The target is the cytotoxic translational repressor of a toxin-antitoxin stability system.

Target sequence: MNKINWTSKATKQARKLDRPVRVAIVDAVEQLAEMPDCQNVKALTNHLYGYRLRVGNYRVLFDWDGSIKIVEIQEVRKRDERTY

Starting antibody Fv: VH: EVQLQQSGGELAKPGASVKMSCKSSGYSFTLYLMHWAKQAAGAGLEWIGYIDFLSGATAYNAAFKGKATLAADKSSSTAYMAAAALTSEDSAVYYCARFDDDDQDYWGQGTTLTVSS VL: DVLMTQAPLTLPVSLGDQASISCRSSQAQDEDSLISDLEWYLQKPGQSPALLIYKISDRASGVPDRFSGSGSGTDFTLKISRVEAEDLGVYYCFQELEDEDTFGGGTKLEIK

Here is the predicted structure of the unmutated complex.
Amino acid sequence: MNKINWTSKATKQARKLDRPVRVAIVDAVEQLAEMPDCQNVKALTNHLYGYRLRVGNYRVLFDWDGSIKIVEIQEVRKRDERTY
Amino acid sequence: EVQLQQSGGELAKPGASVKMSCKSSGYSFTLYLMHWAKQAAGAGLEWIGYIDFLSGATAYNAAFKGKATLAADKSSSTAYMAAAALTSEDSAVYYCARFDDDDQDYWGQGTTLTVSS
Amino acid sequence: DVLMTQAPLTLPVSLGDQASISCRSSQAQDEDSLISDLEWYLQKPGQSPALLIYKISDRASGVPDRFSGSGSGTDFTLKISRVEAEDLGVYYCFQELEDEDTFGGGTKLEIK
């Protein structure tokens, strides 16, 4: 089981979303405790962050260190933004 | 529904330290920042800083770096603010505030700190 | 550091008047960021502050429609179309940015 840590940046980004969207993102992020056995996750190459989790029209960018079993939530962004 | 209960008033001597608390109860939502603000008698609100309740990351107003220290205990849903090397200028009401949703805010009732010899 | 400047510091009005309070920031809002926000708070005597306006112009729950917020970039305004006795107190703007948040200095709304 991985520990889920949120950065201040990701927390502020999620807090600004409409409540139904924010709840959906938080619920989906909790599933990352099961990394690497997760759906809707894609490893990223040539990117600042290692992974992305898809939640509807949003992407959660995160890093995962399997040796210390930590998932760090780095950003929450809309799908149409320049990061994809 | 969300309630912020701050610790009781404090009376301190110059040079002492104080640690006050802000306990969150009600809806348990883990994505929030706990803000702290100071309001001296007859003065406006000064933003002290915030703590990210999940990561423990902090940000401070430059005026309070070295004066205030923010901490959080996620297991008890309690945030703390400590202040050191107290002077009479630290006498104020201190508020905690939590902004879970854009359209709602939650403020504690305030903790009064009086520094006198 | 971000500096928020409010004007005026004291605003004497008669009941029923329109009131206008300005707030200027040393750092512009970032419309591409989900983080940036400009809010207005009212602190009535003896009470904790309470949210009036968020996202520059959206009224918080229960806030009457005589309150309106506007602005962009670094300049923001709160207007009260018809001041009532319950509107008296100190108004603060608050800017939320990625790593820094700042209150304005406050504007006391009082009866002439």

All structures and effects on binding described here are a prediction model's presumably reasonable guesses, and none has been measured.

Round 1 makes four mutations: S to V at position H:55, F to S at H:99, I to V at L:35 and E to D at L:96. (H: and L: mark the binder's heavy and light chains, each numbered sequentially; target residues have no prefix.) The starting design has no reliable placement on the target, so the old residues have no contacts to describe. The model suggests that these mutations leave affinity lower than before. The variant cannot be placed reliably either, leaving the cause unclear. The start remains the reference, the best design so far, on which each new variant is built.

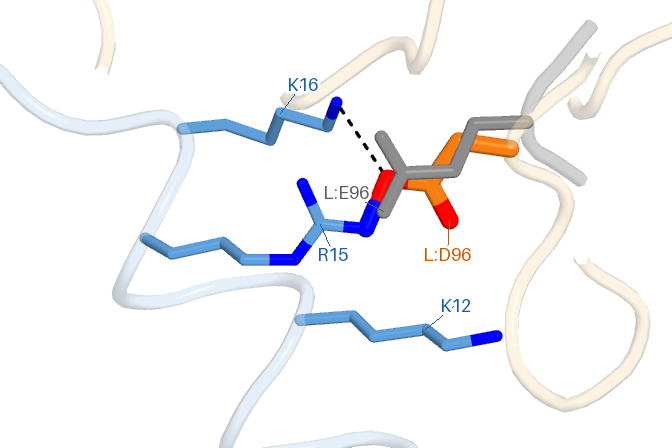
E to D at position L:96 with target K12, R15 and K16; close-ups show the old side chain in gray, the new one in orange and target residues in blue. Each close-up shows one of several predicted models, with close polar atoms joined by dashes; the description keeps to bonds found in a majority of the models.

Round 2 changes E to L at position L:96 alone, again with no trustworthy contacts for the old residue. Predicted binding deteriorates. The pose stays uncertain, but the result hints that the glutamate's carboxylate offers something a hydrocarbon side chain cannot.

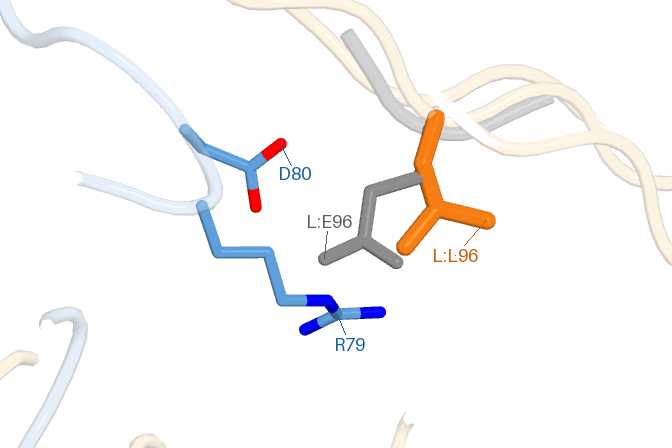
E to L at position L:96, with the old binder overlaid on the new pose and target R79 and D80 drawn.

Round 3 combines L to M at position H:33, S to I at H:55, D to R at H:102 and D to G at H:103, still on the unplaced starting design. The mutations boost predicted affinity, and this variant becomes the reference. There is now a credible pose, in which H:M33 lies against R15 and H:I55 rests on W6 and T11. H:R102 only grazes D18, and H:G103 has no lasting contact. Trading a small polar serine for isoleucine plausibly helps cover the target's tryptophan, though none of the four mutations can be credited separately.

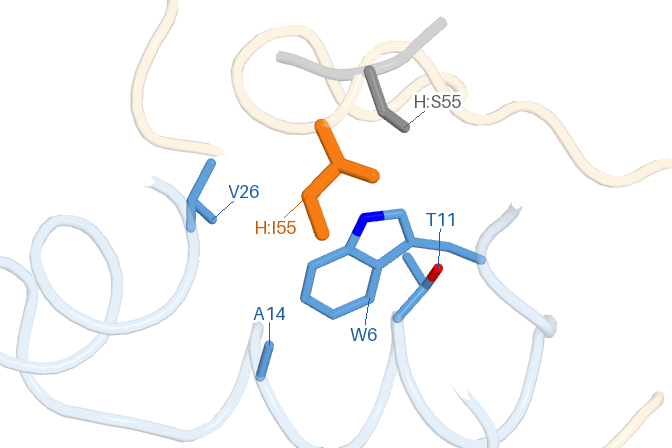
S to I at position H:55, with the old binder overlaid on the new pose and target W6, T11, A14 and V26 drawn.

Round 4 pairs R to E at position H:102 with E to D at L:98. The arginine grazes D18, while the glutamate leans on K9 and has a backbone hydrogen bond with S8. Against the reference, the pair likely ties on predicted binding and is not kept. H:E102 has no stable partner. L:D98 retains the old contacts and adds a salt bridge and a backbone hydrogen bond with K9. Elsewhere, H:I55 reaches V26, but L:E96 loses its salt bridge to R15. Gains and losses may cancel, and the tolerated charge reversal suggests that H:102 need not be positive.

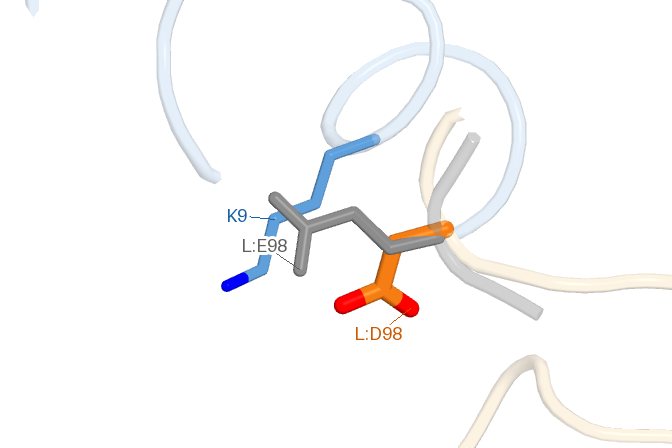
E to D at position L:98, shown with target K9.

Round 5 changes L to Y at position H:31, where leucine lies against R19 and has a backbone hydrogen bond with R22. In summary, the prediction is a neutral change, so leucine stays. Tyrosine preserves both interactions and extends to V23, while hydrogen bonds appear from H:H35 to R15 and from L:D32 to Q13. The site seems to have room for a ring, but extra contacts do not automatically make a better design.

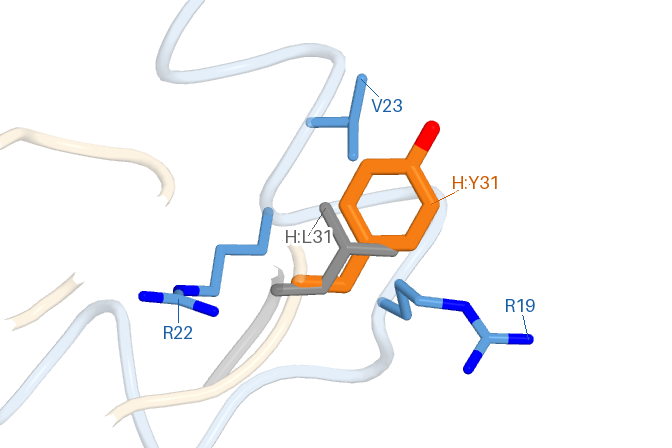
L to Y at position H:31, shown with target R19, R22 and V23.

Round 6 changes L to M at position H:54. This leucine sits on R22, V23 and V26, along one face of a target helix. The model suggests that methionine leaves affinity where it was, and the reference stands. Methionine keeps R22 and V26 but lets go of V23, and L:D32 again gains a hydrogen bond to Q13. One nonpolar side chain of moderate size can apparently substitute for another here.

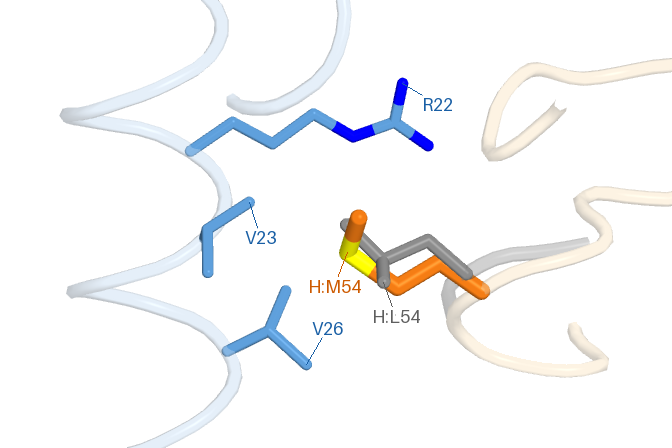
L to M at position H:54, shown with target R22, V23 and V26.

Round 7 changes L to R at position H:54, replacing the same leucine over R22, V23 and V26. Modelled binding deteriorates, and the binder can no longer be placed with confidence. A likely reason is that arginine brings a positive charge next to R22 and onto valines that cannot compensate for it, a cost that leucine and methionine avoid.

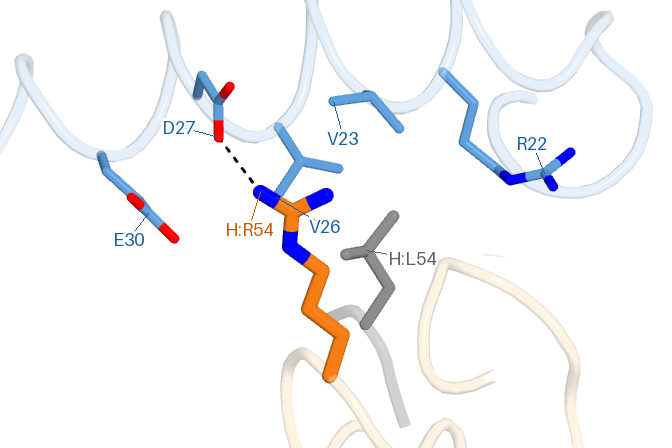
L to R at position H:54, shown with target R22, V23, V26, D27 and E30.

Round 8 changes S to P at position L:33, in the first light-chain binding loop, where serine just brushes K16. The mutation boosts predicted affinity and joins the reference. Proline also only brushes K16, and L:I35 loses its contact with Q13, so the contacts do not explain the gain. Because its ring restricts the backbone, proline may hold the loop in a useful shape.

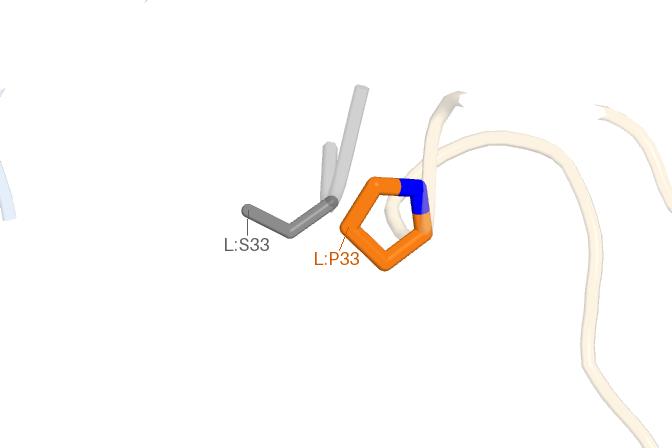
S to P at position L:33, with no target residue near enough to draw.

Round 9 combines L to R at position H:31 with A to S at H:57. The leucine contacts R19 and has its backbone hydrogen bond with R22, while the alanine scarcely reaches T11. Against the reference, the pair likely loses on predicted binding, and by a wide margin. No dependable pose remains. Since tyrosine fits at H:31, repulsion from R19 and R22 is a more plausible cause than bulk, although the serine may share the blame.

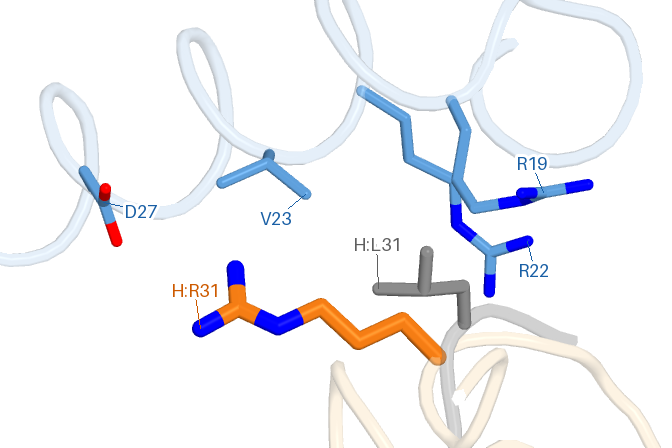
L to R at position H:31, shown with target R19, R22, V23 and D27.

Round 10 changes D to G at position L:37, where aspartate forms a salt bridge with K16. The computed result amounts to a neutral change, and aspartate stays. Glycine hardly meets K16, L:I35 regains Q13, and L:D32 comes near the like-charged E75. This salt bridge appears dispensable, perhaps because other acidic light-chain residues can serve K16.

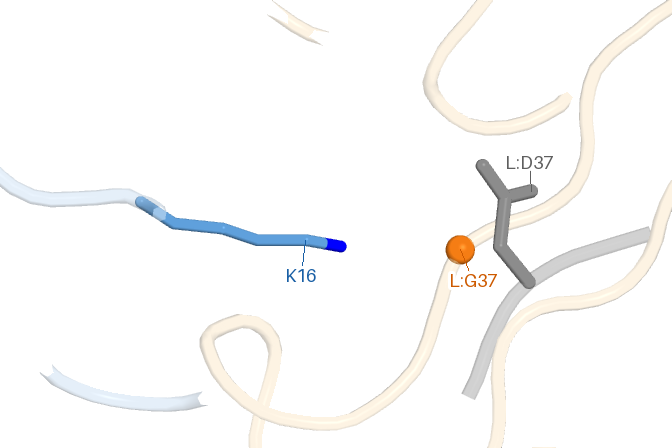
D to G at position L:37, shown with target K16.

Round 11 changes E to W at position L:96, whose glutamate forms a salt bridge with R15 in the reference. The model suggests that tryptophan leaves affinity far lower than before. The variant has no convincing placement. Tryptophan removes the charge partner for R15 and probably crowds the site as well. Together with the leucine in round 2, this argues for an acid here. Whether the shorter aspartate would do is unresolved, since round 1 changes other residues too.

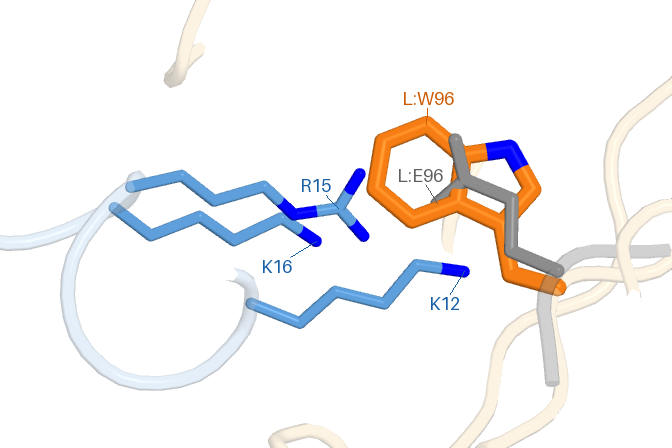
E to W at position L:96, with the variant overlaid on the earlier design's pose and target K12, R15 and K16 drawn.

Round 12 changes L to W at position L:34, where leucine nestles against Q13 and K16. Predicted binding of the target deteriorates. Tryptophan keeps Q13 but touches L17 in place of K16. The broad, rigid ring may fit less well than leucine along the hydrocarbon part of that lysine.

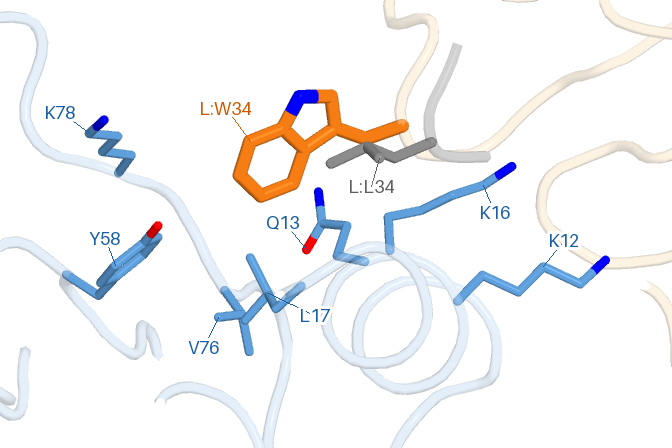
L to W at position L:34, shown with target residues including Q13, K16 and L17.

Round 13 makes four mutations: S to A at position H:28, L to Y at H:54, D to S at L:37 and L to G at L:97. Beforehand, H:S28 skims R19, H:L54 covers R22, V23 and V26, L:D37 pairs with K16, and L:L97 has a backbone hydrogen bond with K12. The mutations compromise predicted affinity. H:A28 and L:S37 make no persistent contact, H:Y54 holds the valines but not R22, and L:G97 preserves the backbone bond. Elsewhere, H:Y32 stops resting on R19, while H:Y50 gains a hydrogen bond to S8 and L:E98 a salt bridge to K9. As round 10 shows little cost in losing the L:37 salt bridge, poorer packing around R19 and R22 is a reasonable suspect, but no single cause is isolated.

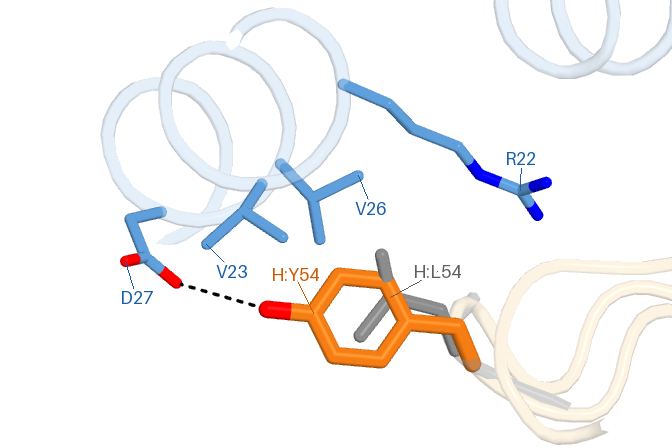
L to Y at position H:54, shown with target R22, V23, V26 and D27.

Round 14 pairs L to K at position L:34 with I to F at L:35. The leucine contacts Q13 and K16, and the isoleucine contacts K9. Against the reference, the pair likely loses heavily on predicted binding. The pose becomes too uncertain to read. A lysine beside K16 could be repelled and a phenylalanine could crowd the loop against K9, so either or both may be responsible.

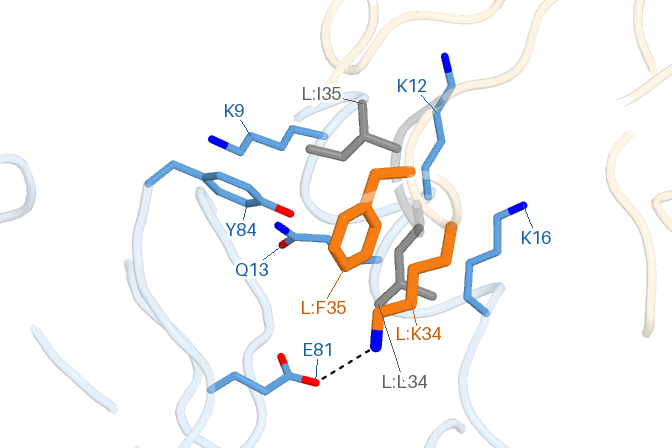
L to K at position L:34 and I to F at L:35, shown with target residues including K9, K12, Q13 and K16.

Round 15 changes E to I at position L:98, where glutamate lies along K9. In sum, the predicted effect is neutral, and glutamate stays. Isoleucine also lies along K9, while H:Y32 loses a hydrogen bond to R19. With both aspartate and isoleucine tolerated, charge seems to matter little at this position.

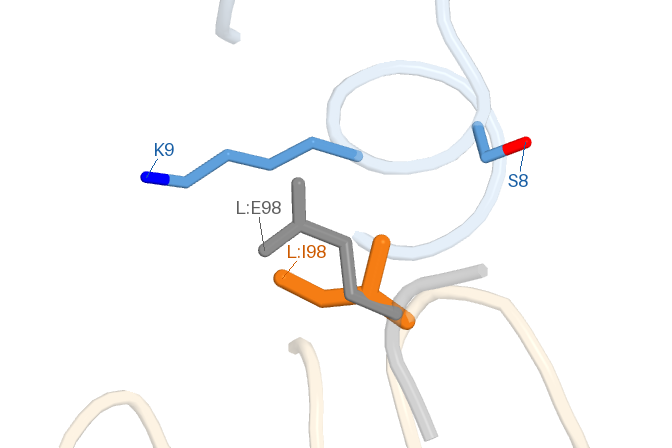
E to I at position L:98, shown with target S8 and K9.

Round 16 changes D to F at position H:52, in the second heavy-chain binding loop, where aspartate forms a salt bridge with R22. The model suggests that phenylalanine leaves affinity far higher than before, and it enters the reference. The ring presses against A14, R15 and R22, spanning two helical stretches of the target. H:Y32 shifts its packing from R19 to R22, H:M33 reaches K12, L:L34 gains a backbone hydrogen bond with R15, and H:L54 loses V23. The ring probably fills a space lined by alanine and the arginines' hydrocarbon stems. Burying that surface can be worth more than a salt bridge, whose partners must shed water to meet.

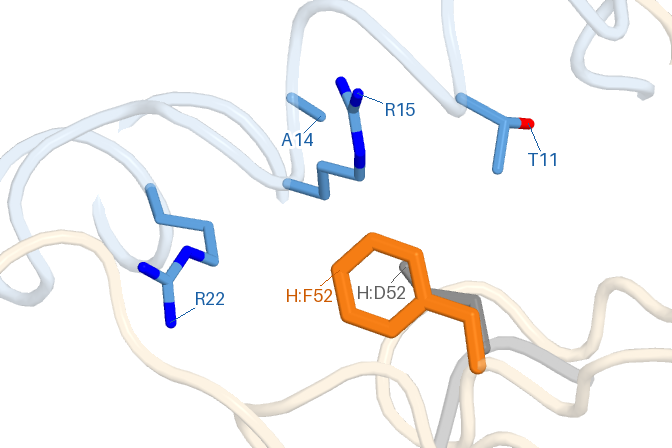
D to F at position H:52, shown with target T11, A14, R15 and R22.

Round 17 combines Q to L at position H:104 with I to V at L:35. The glutamine has no consistent target contact, while the isoleucine touches K9 and Q13 and has a backbone hydrogen bond with R15. Predicted binding improves, and both mutations are kept. H:L104 likewise has no regular partner, and L:V35 holds K9 and Q13 without the hydrogen bond. In the heavy chain, H:Y32 returns from R22 to R19, H:M33 exchanges K12 for R22, H:Y50 gains R15, and H:L31 loses V23. The interface may settle more comfortably, but these contacts do not reveal which mutation helps.

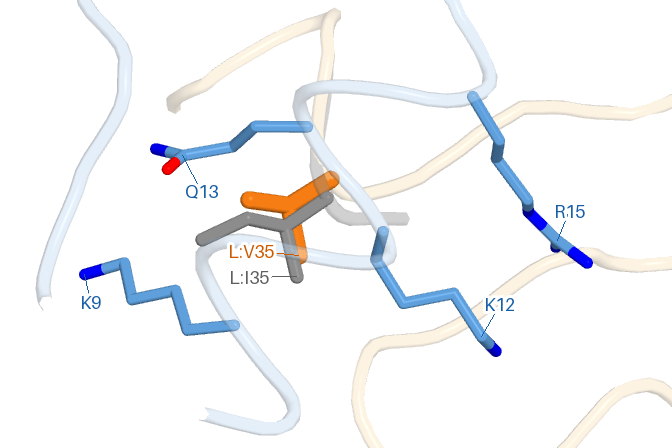
I to V at position L:35, shown with target K9, K12, Q13 and R15.

The design from round 17 is the best overall, with a confidently modelled interface and far better predicted binding than the start. It carries H:M33, H:F52, H:I55, H:R102, H:G103, H:L104, L:P33 and L:V35.

Final design: VH: EVQLQQSGGELAKPGASVKMSCKSSGYSFTLYMMHWAKQAAGAGLEWIGYIFFLIGATAYNAAFKGKATLAADKSSSTAYMAAAALTSEDSAVYYCARFDDRGLDYWGQGTTLTVSS VL: DVLMTQAPLTLPVSLGDQASISCRSSQAQDEDPLVSDLEWYLQKPGQSPALLIYKISDRASGVPDRFSGSGSGTDFTLKISRVEAEDLGVYYCFQELEDEDTFGGGTKLEIK

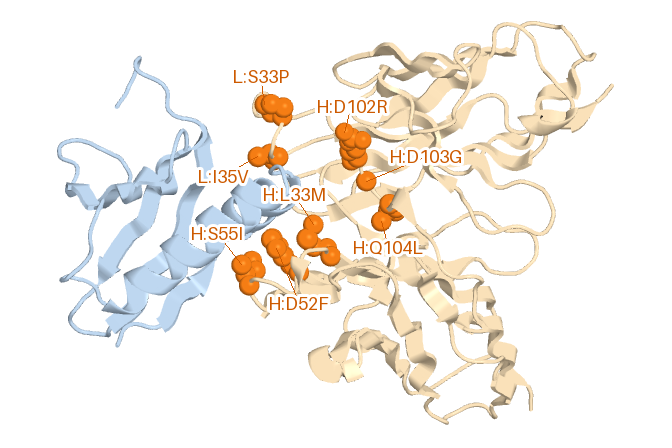
The whole final complex, with the target in pale blue, the binder in pale orange and side chains that differ from the start as orange spheres.

The predictions favor a binder that meets this target's positively charged helices with both nonpolar packing and acidic side chains. The clearest preference is for phenylalanine at H:52, against T11, A14, R15 and R22. Beside it, H:54 suits leucine or methionine over R22 and V26. H:I55 covers W6, T11 and V26, and H:M33 meets R15 and R22, although neither is tested alone. H:31 accepts leucine or tyrosine. On the light chain, the favored residues are glutamate at L:96, pairing with R15 and K16, proline at L:33, leucine at L:34 and a modest aliphatic side chain such as valine at L:35.

Other contacts in the final model are not probed by mutation. H:D100 pairs with R19 and R22, L:E39 with K16, L:D101 with K12 and R15, and L:E31 and L:D32 with R77, while H:Y32 and H:Y50 lie against basic side chains. Positions L:37, L:98 and H:102 appear forgiving.

The predictions argue against removing the acid at L:96, placing tryptophan at L:34 or putting a positive charge at H:54. With less certainty, because those mutations come in pairs, they also disfavor positive charge at H:31 or L:34 and a large ring at L:35.